# Mutations in a minibinder against phosphohistidine phosphatase

The target was phosphohistidine phosphatase.

Target sequence: MTQQRRLIVLRHAKADWPDVPDELRPLAERGRADAAAAGRWLAAHGLVPDRVLCSTAVRTRQTWELAEPALGGAPELVLEPRAYKGEVDELIGLVRALPPMVRTAMLVGHRPEVQELVLALAGERESEPLERLREKFATAGIAVLDVPGEWSQLVPGSVELTEYAVPRG

Starting binder sequence: SQEERDARLYRRLLRLTEEAIDEARAAMAAGDGARLDELSDALSSYYMQIVELINRARANGRSYDETLARELFRRQRQLTF

Modelled complex:
């Protein structure tokens, strides 16, 4: 109860396919609108992160950049190479390493890894948001997780998925 | 049986994954962004289904040979799309 923390998992918005290396692929025009809408949704729900762990890919950075203005804050942004093409265990490790003072963290990442992360943390407990997320973690989709206790003690299967939203701009 | 159906689905998903990886490489060479969007979604879906099958087997005291799955996941992570 008093040790409740929140993890927000945001999949990057729709990316474009110019002739560039994958890590440099930017958002498509539609993705830019959706990223801004994701920011507005977060603000409307009081979901302002203290810390943002963001994959090094341009599309994840741009998603955060376009979401941030609606939130009115300036959380610390940490670019994480391990969130780009990393495995789910690496993502769990990043979350477990969050400082104790962080109350609301956001991870901006990629499918399937972020989908697998949320499913691993929430476990087998069925709920309407979990059923939707299991089917697809859409671009610019937002999963909100209530984390009991400290980040360092994170246990897969013990986290509650409270929201899954796909705002569109 | 459910176990037999799951095993057949597991092998089929591995084939579909390998085929989608090969097609994605061809689509990248052709600059076919719309096809790459479709293949990216398919690959993510196959990955999640394979993981779910592996986890379900383990929960029931069984296991699949994961050698090919691990190789395909490695190849998928190294695609440039």
């Amino acid at each position: 109860m008093t040790q409740q923390r929140r993890l927000i998992v945001l999949r990057h918005a729709k990316a474009d396919w110019p002739d560039v290396p994958d890590e440099l692929r930017p958002l498509a025009e539609r993705g830019r609108a959706d990223a801004a809408a994701a920011g507005r949704w977060l603000a409307a729900h009081g979901l302002v992160p203290d810390r943002v762990l963001c994959s090094t890919a341009v599309r994840t950075r741009q998603t955060w950049e376009l979401a941030e203005p609606a939130l009115g804050g300036a959380p610390e942004l940490v670019l994480e190479p391990r969130a780009y093409k990393g495995e789910v265990d690496e993502l769990i490790g990043l979350v477990r390493a969050l400082p104790p003072m962080v109350r609301t963290a956001m991870l901006v990442g990629h499918r399937p890894e972020v989908q697998e992360l949320v499913l691993a943390l929430a476990g087998e407990r069925e709920s309407e948001p979990l059923e939707r997320l299991r089917e697809k973690f859409a671009t610019a989709g937002i999963a909100v997780l209530d984390v009991p206790g400290e980040w360092s003690q994170l246990v897969p299967g013990s986290v509650e998925l409270t929201e899954y939203a796909v705002p569109r701009g | 049986s459910q176990e037999e159906r799951d095993a057949r689905l597991y092998r089929r998903l591995l084939r579909l994954t390998e085929e989608a990886i090969d097609e994605a490489r061809a689509a990248m060479a052709a600059g076919d962004g719309a096809r790459l969007d479709e293949l990216s979604d398919a690959l993510s879906s196959y990955y999640m289904q394979i993981v779910e099958l592996i986890n379900r087997a383990r929960a029931n005291g069984r296991s699949y040979d994961e050698t090919l799955a691990r190789e395909l996941f490695r190849r998928q992570r190294q695609l440039t799309f």

All structures were modelled, and the effect of each mutation on binding was likewise computed rather than measured.

## Step 1: glutamate 52 to arginine

Mutating binder glutamate 52 to arginine was computed to be strongly unfavorable, so the starting design remained the baseline. Glu52, on helix 2, had only grazed target Arg134, and the variant could not be placed reliably on the target. The mutation brought a positive charge near another positive charge, which made repulsion a plausible cause.

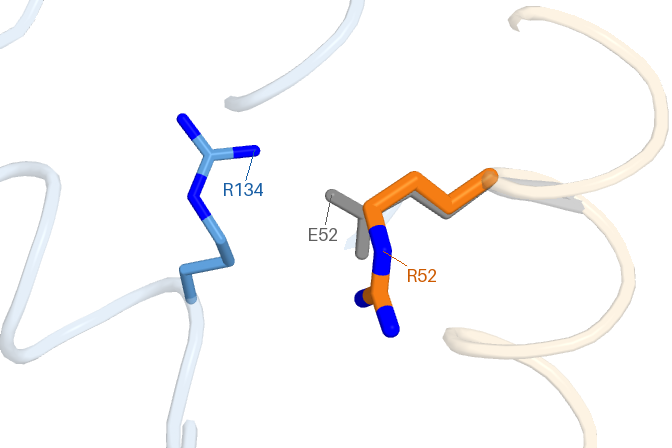
Glutamate 52 to arginine is overlaid on the earlier pose, with the old side chain in gray, the new one in orange and target Arg134 in blue. Each close-up shows one of several predicted models, with close polar atoms joined by dashes; the text follows the consensus of the predictions, so the two can differ.

## Step 2: arginine 77 to glutamine

With arginine 77 changed to glutamine, the binder scored far below the baseline. From helix 3, Arg77 had rested against target Glu87 and formed a salt bridge with it, while its backbone hydrogen-bonded to target Lys85. No dependable binding mode emerged for the variant. Glutamine is shorter and neutral, so the loss of reach, charge or both may have been responsible.

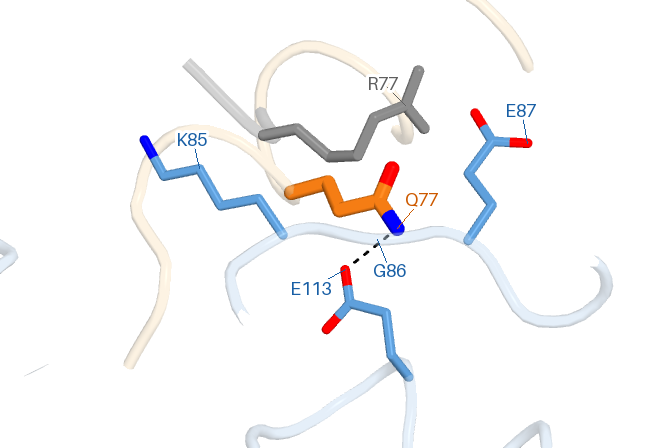
Arginine 77 to glutamine is shown with target Lys85, Gly86, Glu87 and Glu113.

## Step 3: glycine 33 to tyrosine

Predicted binding was much weaker after binder glycine 33 was mutated to tyrosine. Gly33, on helix 2, had made only glancing contact with target Trp17, and the variant's position on the target was uncertain. Glycine has no side chain to accommodate, and a large aromatic ring may not have fitted so close to the tryptophan.

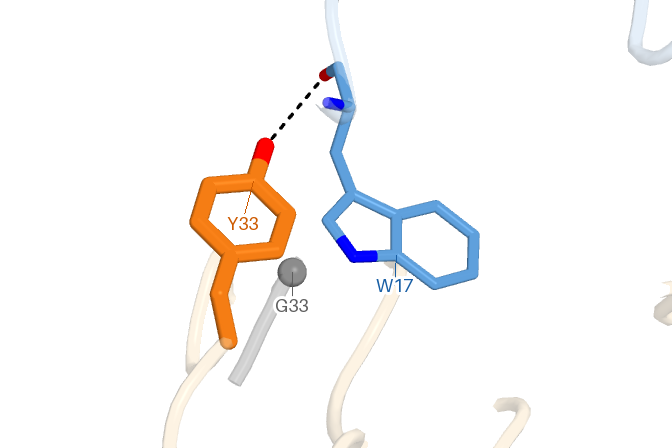
Glycine 33 to tyrosine is shown beside target Trp17.

## Step 4: phenylalanine 81 to glycine

Changing binder phenylalanine 81 to glycine was computed to be strongly favorable, and this variant became the baseline. Phe81, at the end of the C-terminal loop, had lain against target Trp17 and made a backbone hydrogen bond to target Asp22. Gly81 merely brushed Asp22, while binder Arg77 gained packing against target Lys85.

The contacts lost at position 81 did not explain the improvement. Possibly a small, flexible terminal residue let the neighboring part of the binder settle more comfortably than the bulky ring had allowed.

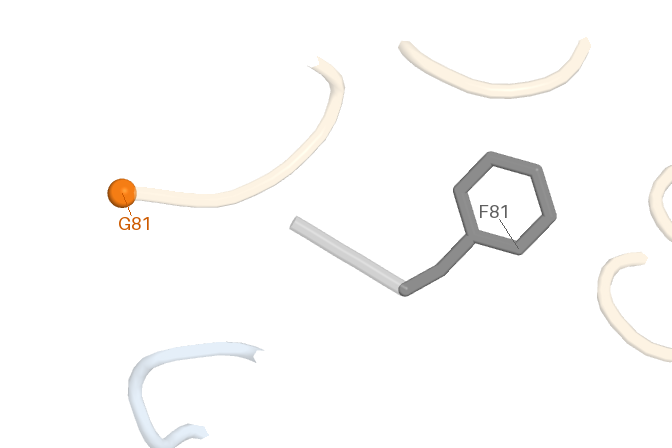
Phenylalanine 81 to glycine is shown with the old binder overlaid on the new pose and no target residue near enough to draw.

## Step 5: aspartate 41 to leucine

The mutation of binder aspartate 41 to leucine ranked far worse than the new baseline. There, Asp41 on helix 2 had formed a salt bridge with Lys136, in a target loop. The leucine variant gave no trustworthy model of the complex. Leucine branches much as aspartate does but carries no charge, so it probably left the lysine without a suitable partner.

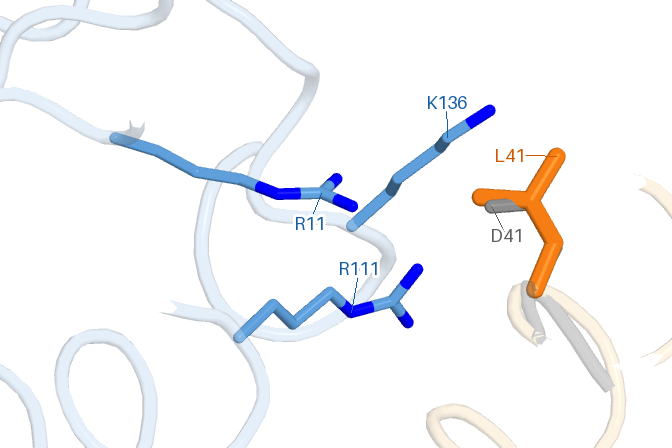
Aspartate 41 to leucine is overlaid on the earlier pose near target Arg11, Arg111 and Lys136.

## Step 6: leucine 36 to tyrosine

The design with leucine 36 changed to tyrosine was expected to be a much weaker binder. Both side chains, on helix 2, lay against target Trp17, but the surrounding contacts differed. Binder Asp37 lost its hydrogen bond to Trp17, binder Met48 traded contact with target Pro112 for target Leu119, and binder Ser40 gained a hydrogen bond to target Arg111. The larger ring may have changed how helix 2 was seated, at a cost that the new contacts did not repay.

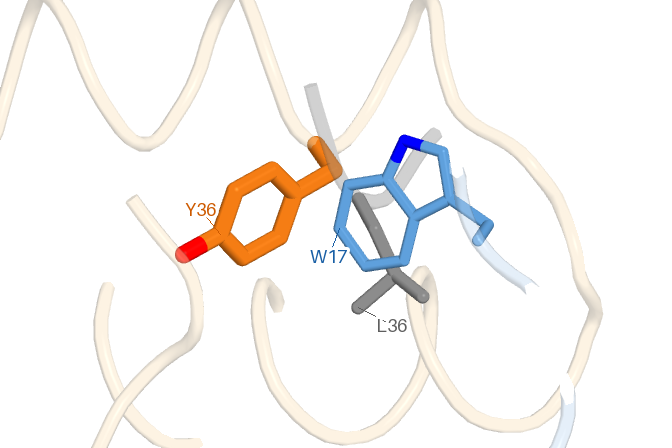
Leucine 36 to tyrosine is shown next to target Trp17.

## Step 7: methionine 48 to serine

Mutating binder methionine 48 to serine gave a design that scored far below the baseline. Met48 had extended from helix 2 across Pro112, Gln115 and Glu116 on a target helix. With serine, the bound arrangement could not be established. A short, polar side chain was probably unable to cover the surface that the long, nonpolar methionine had occupied.

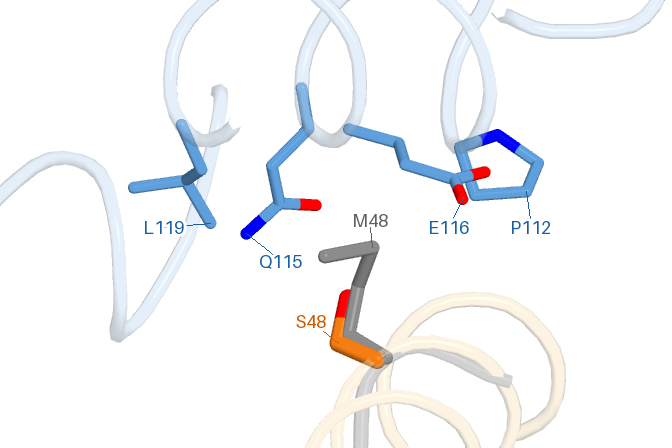
Methionine 48 to serine is overlaid on the earlier pose with target Pro112, Gln115, Glu116 and Leu119.

## Step 8: aspartate 37 to valine

Changing binder aspartate 37 to valine was computed to be highly unfavorable. Asp37, on helix 2, had made both a salt bridge with target Lys14 and a hydrogen bond to target Trp17. The variant had no reliable placement. Valine's side chain can make neither interaction, which likely deprived the binder of its hold on this target loop.

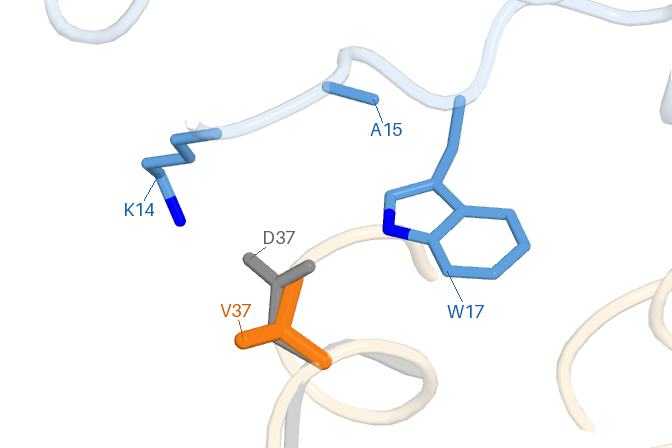
Aspartate 37 to valine is overlaid on the earlier pose beside target Lys14, Ala15 and Trp17.

## Step 9: aspartate 37 to asparagine

When binder aspartate 37 was mutated to asparagine, predicted binding was far weaker than for the baseline, and the model of the complex was again doubtful. Asparagine is close to aspartate in size and can still form hydrogen bonds, but it cannot form a salt bridge with target Lys14. Together with the valine result, this suggested that the negative charge itself mattered here.

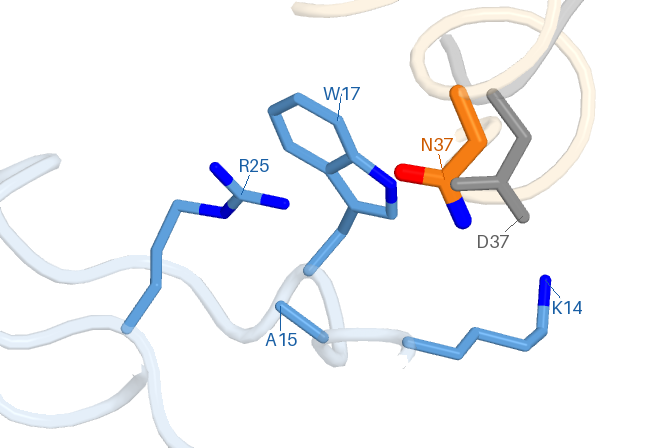
Aspartate 37 to asparagine is overlaid on the earlier pose with target Lys14, Ala15, Trp17 and Arg25.

## Step 10: aspartate 41 to alanine

With aspartate 41 changed to alanine, the binder ranked far worse. The carboxylate that had paired with target Lys136 was gone, and no convincing bound structure resulted. Alanine is small and well suited to helices, so lost charge pairing was a likelier explanation than crowding or a disrupted helix.

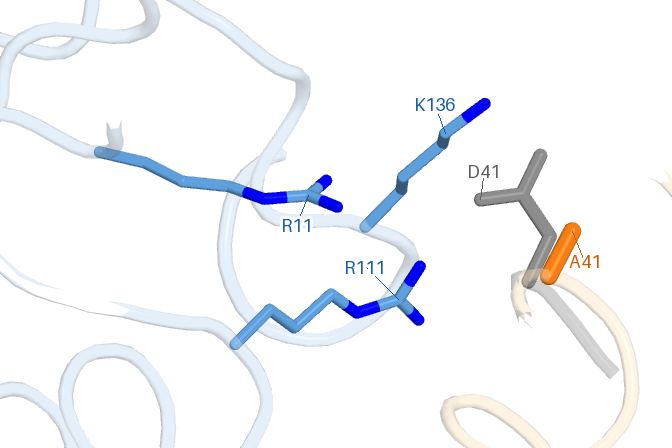
Aspartate 41 to alanine is overlaid on the earlier pose among target Arg11, Arg111 and Lys136.

## Step 11: threonine 80 to histidine

The mutation of binder threonine 80 to histidine scored far below the baseline. Thr80, in the C-terminal loop, had lightly touched target Asp22, whereas His80 kept no consistent contact with the target. The binder shifted position, and its Arg77 no longer rested against target Lys85. The larger imidazole ring may have been hard to accommodate without displacing this end of the chain.

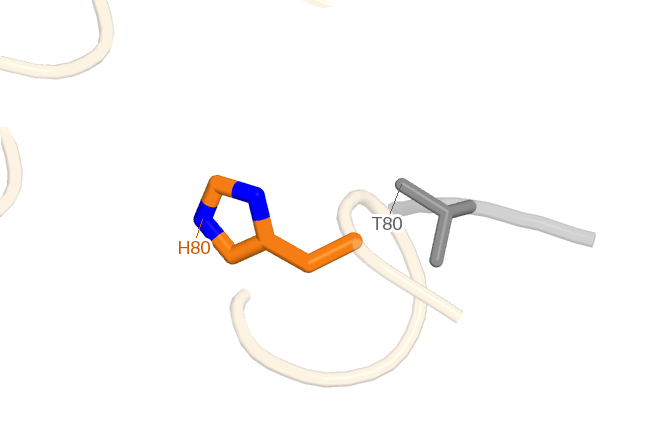
Threonine 80 to histidine is shown with the old binder overlaid on the new pose and no target residue within drawing range.

## Step 12: glycine 33 to methionine

Changing glycine 33 to methionine was expected to give a much weaker binder. In place of the faint contact between binder Gly33 and target Trp17, there was no well-defined complex to inspect. Methionine is flexible and slimmer than tyrosine, so the result hinted that added bulk in general was poorly tolerated here.

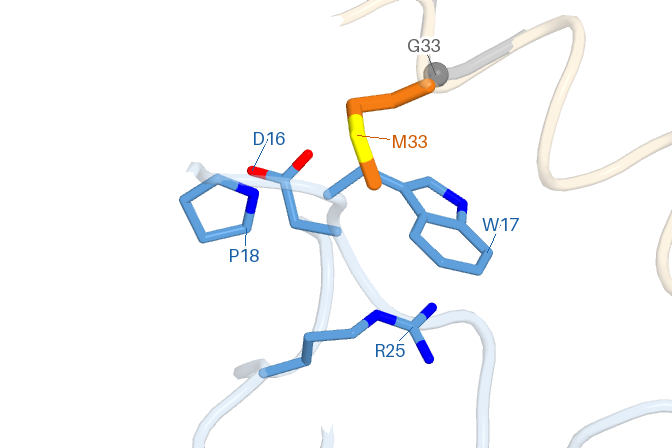
Glycine 33 to methionine is overlaid on the earlier pose near target Asp16, Trp17, Pro18 and Arg25.

## Step 13: aspartate 41 to isoleucine

Mutating binder aspartate 41 to isoleucine was computed to be strongly unfavorable. Isoleucine could not reproduce the salt bridge with target Lys136, and the variant's orientation was left unresolved. As with leucine and alanine, a hydrocarbon side chain appeared to be a poor match for this positively charged patch.

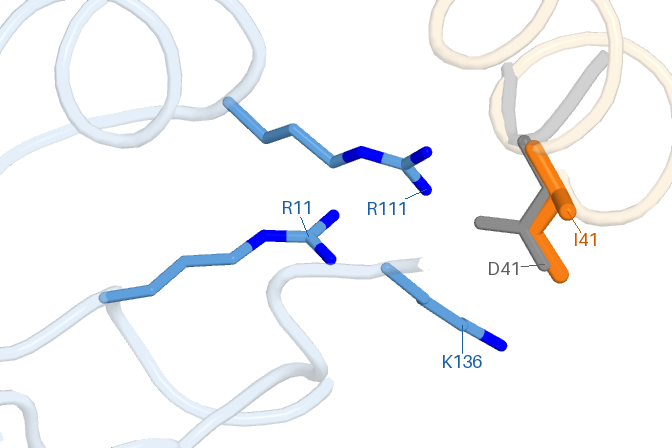
Aspartate 41 to isoleucine is overlaid on the earlier pose with target Arg11, Arg111 and Lys136.

## Step 14: methionine 48 to isoleucine

With methionine 48 changed to isoleucine, the binder ranked better, and the mutation joined Gly81 in the baseline. Ile48 kept the contacts that methionine had made with target Pro112, Gln115 and Glu116, and it also reached target Leu119. One helical turn away, binder Glu52 gained packing and a salt bridge with target Arg134.

Unlike serine, isoleucine preserved nonpolar bulk at this position. Its branched, less flexible shape may have fitted the target helix more snugly than methionine did.

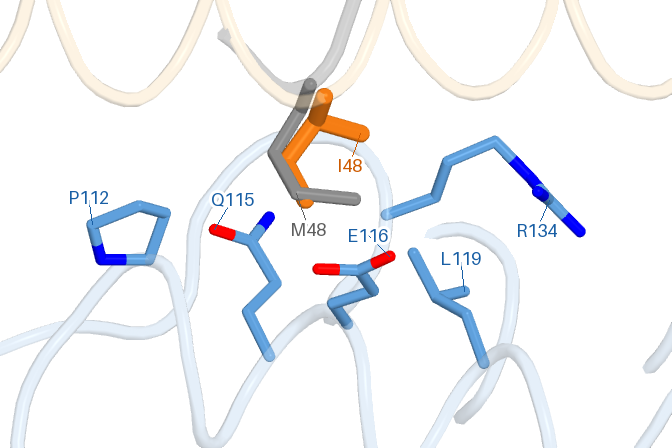
Methionine 48 to isoleucine is shown with target Pro112, Gln115, Glu116, Leu119 and Arg134.

## Step 15: glycine 33 to glutamine

After binder glycine 33 was mutated to glutamine, predicted binding was much weaker than for the updated baseline. Gln33 lay against target Trp17, which glycine had only skimmed, and binder Arg77 gained contact with target Glu113. However, binder Ser44 and Ile48 both lost their packing against target Pro112. A side chain at position 33 may have levered helix 2 out of its preferred seat, consistent with the tyrosine and methionine results.

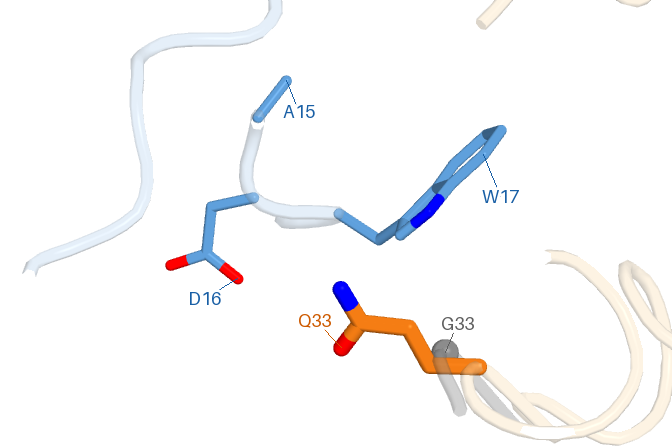
Glycine 33 to glutamine is shown beside target Ala15, Asp16 and Trp17.

## Step 16: aspartate 41 to tryptophan

Changing binder aspartate 41 to tryptophan gave a design that scored far below the baseline. By this point Asp41 formed salt bridges with both target Arg111 and target Lys136. The tryptophan variant could not be positioned with any certainty. Aromatic rings can interact favorably with positive charges, but this one apparently could not stand in for a compact carboxylate.

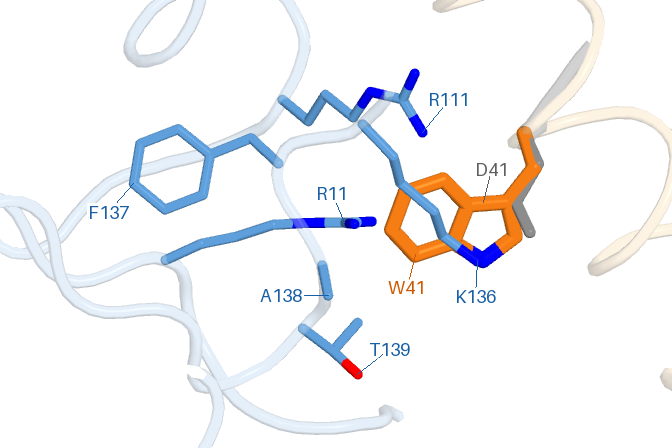
Aspartate 41 to tryptophan is overlaid on the earlier pose, with target residues including Arg11, Arg111, Lys136 and Phe137.

## Step 17: leucine 79 to phenylalanine

The design with leucine 79 changed to phenylalanine was expected to be a stronger binder, and it became the baseline, retaining Ile48 and Gly81. Leu79, on helix 3, had made no lasting target contact, and Phe79 only just reached target Trp17. Elsewhere, binder Met28 on helix 1 came to rest against Trp17, binder Thr80 met target Pro112, and binder Arg77 gained a hydrogen bond to the backbone of target Lys85.

The benefit may therefore have been indirect, with the ring adjusting how nearby parts of the binder met the target. Arg77 also lost its salt bridge with target Glu87, suggesting that this pairing was not its only contribution.

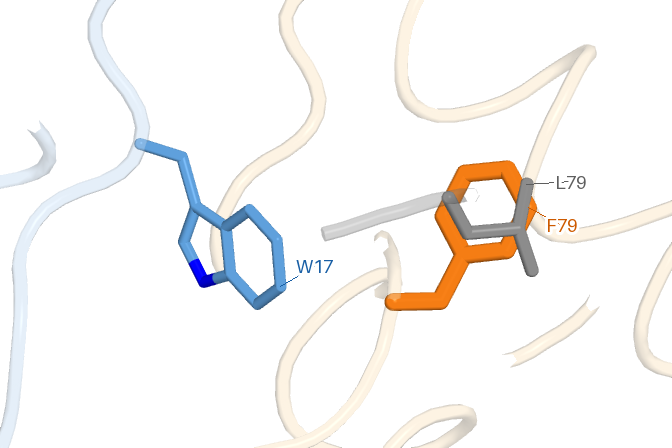
Leucine 79 to phenylalanine is shown near target Trp17, with the old binder overlaid on the new pose.

## Step 18: glutamate 52 to tyrosine

Mutating binder glutamate 52 to tyrosine was computed to be roughly neutral, and the baseline kept Glu52. The glutamate had lain against target Arg134 and formed a salt bridge with it, whereas Tyr52 had no persistent target contact. That salt bridge thus seemed dispensable, and the large penalty for arginine in step 1 more likely came from adding a positive charge than from removing a negative one.

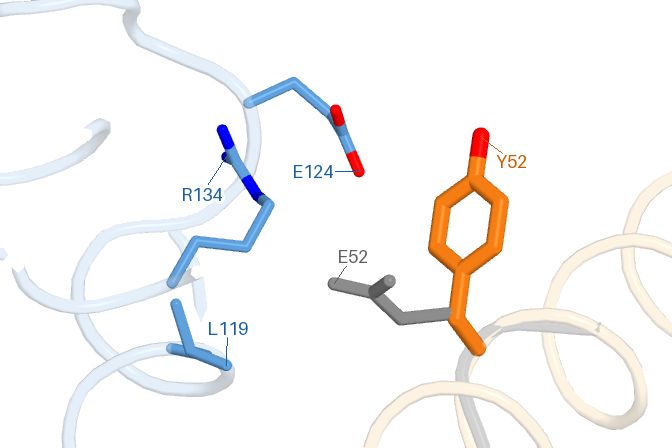
Glutamate 52 to tyrosine is shown with target Leu119, Glu124 and Arg134.

## The best design and what the predictions favored

The best design combined phenylalanine 81 to glycine, methionine 48 to isoleucine and leucine 79 to phenylalanine. It ranked far better than the start, and its interface was predicted with confidence.

Final binder sequence: SQEERDARLYRRLLRLTEEAIDEARAAMAAGDGARLDELSDALSSYYIQIVELINRARANGRSYDETLARELFRRQRQFTG

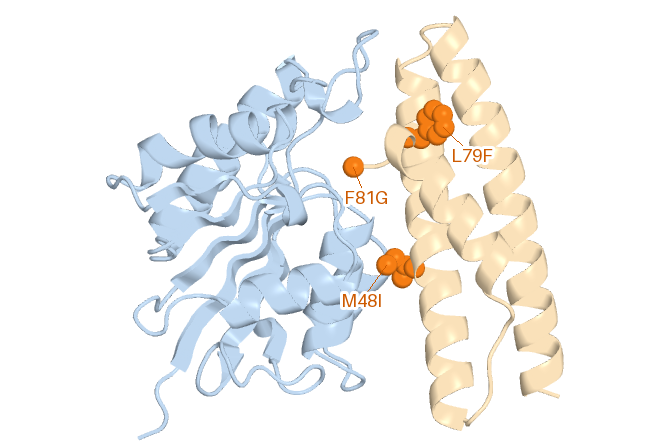
The whole final complex is shown with the target in pale blue, the binder in pale orange and the side chains that differ from the start as orange spheres.

The predictions favored an interface carried mainly by binder helix 2, with acidic side chains facing the target's basic loop residues. Binder Asp37 paired with target Lys14 and hydrogen-bonded to Trp17, while binder Asp41 paired with target Arg111 and Lys136. Position 48 called for nonpolar bulk against the target helix from Pro112 to Leu119, with isoleucine the best of those tried. Binder Ser44, Tyr47 and Val51 also lined that helix but were never varied.

Beside target Trp17, the predictions preferred glycine at binder position 33 and leucine at 36. Toward the C-terminus, they favored arginine at 77 near target Lys85, phenylalanine at 79, threonine at 80 and glycine at 81. In the final model, the backbone of Gly81 hydrogen-bonded to target Arg11, His12 and Arg111.

The binder changes to avoid, according to the predictions, were removing the charge at 37, 41 or 77, placing a small polar residue at 48, putting a positive charge at 52, and adding bulky side chains at 33, 36, 80 or 81.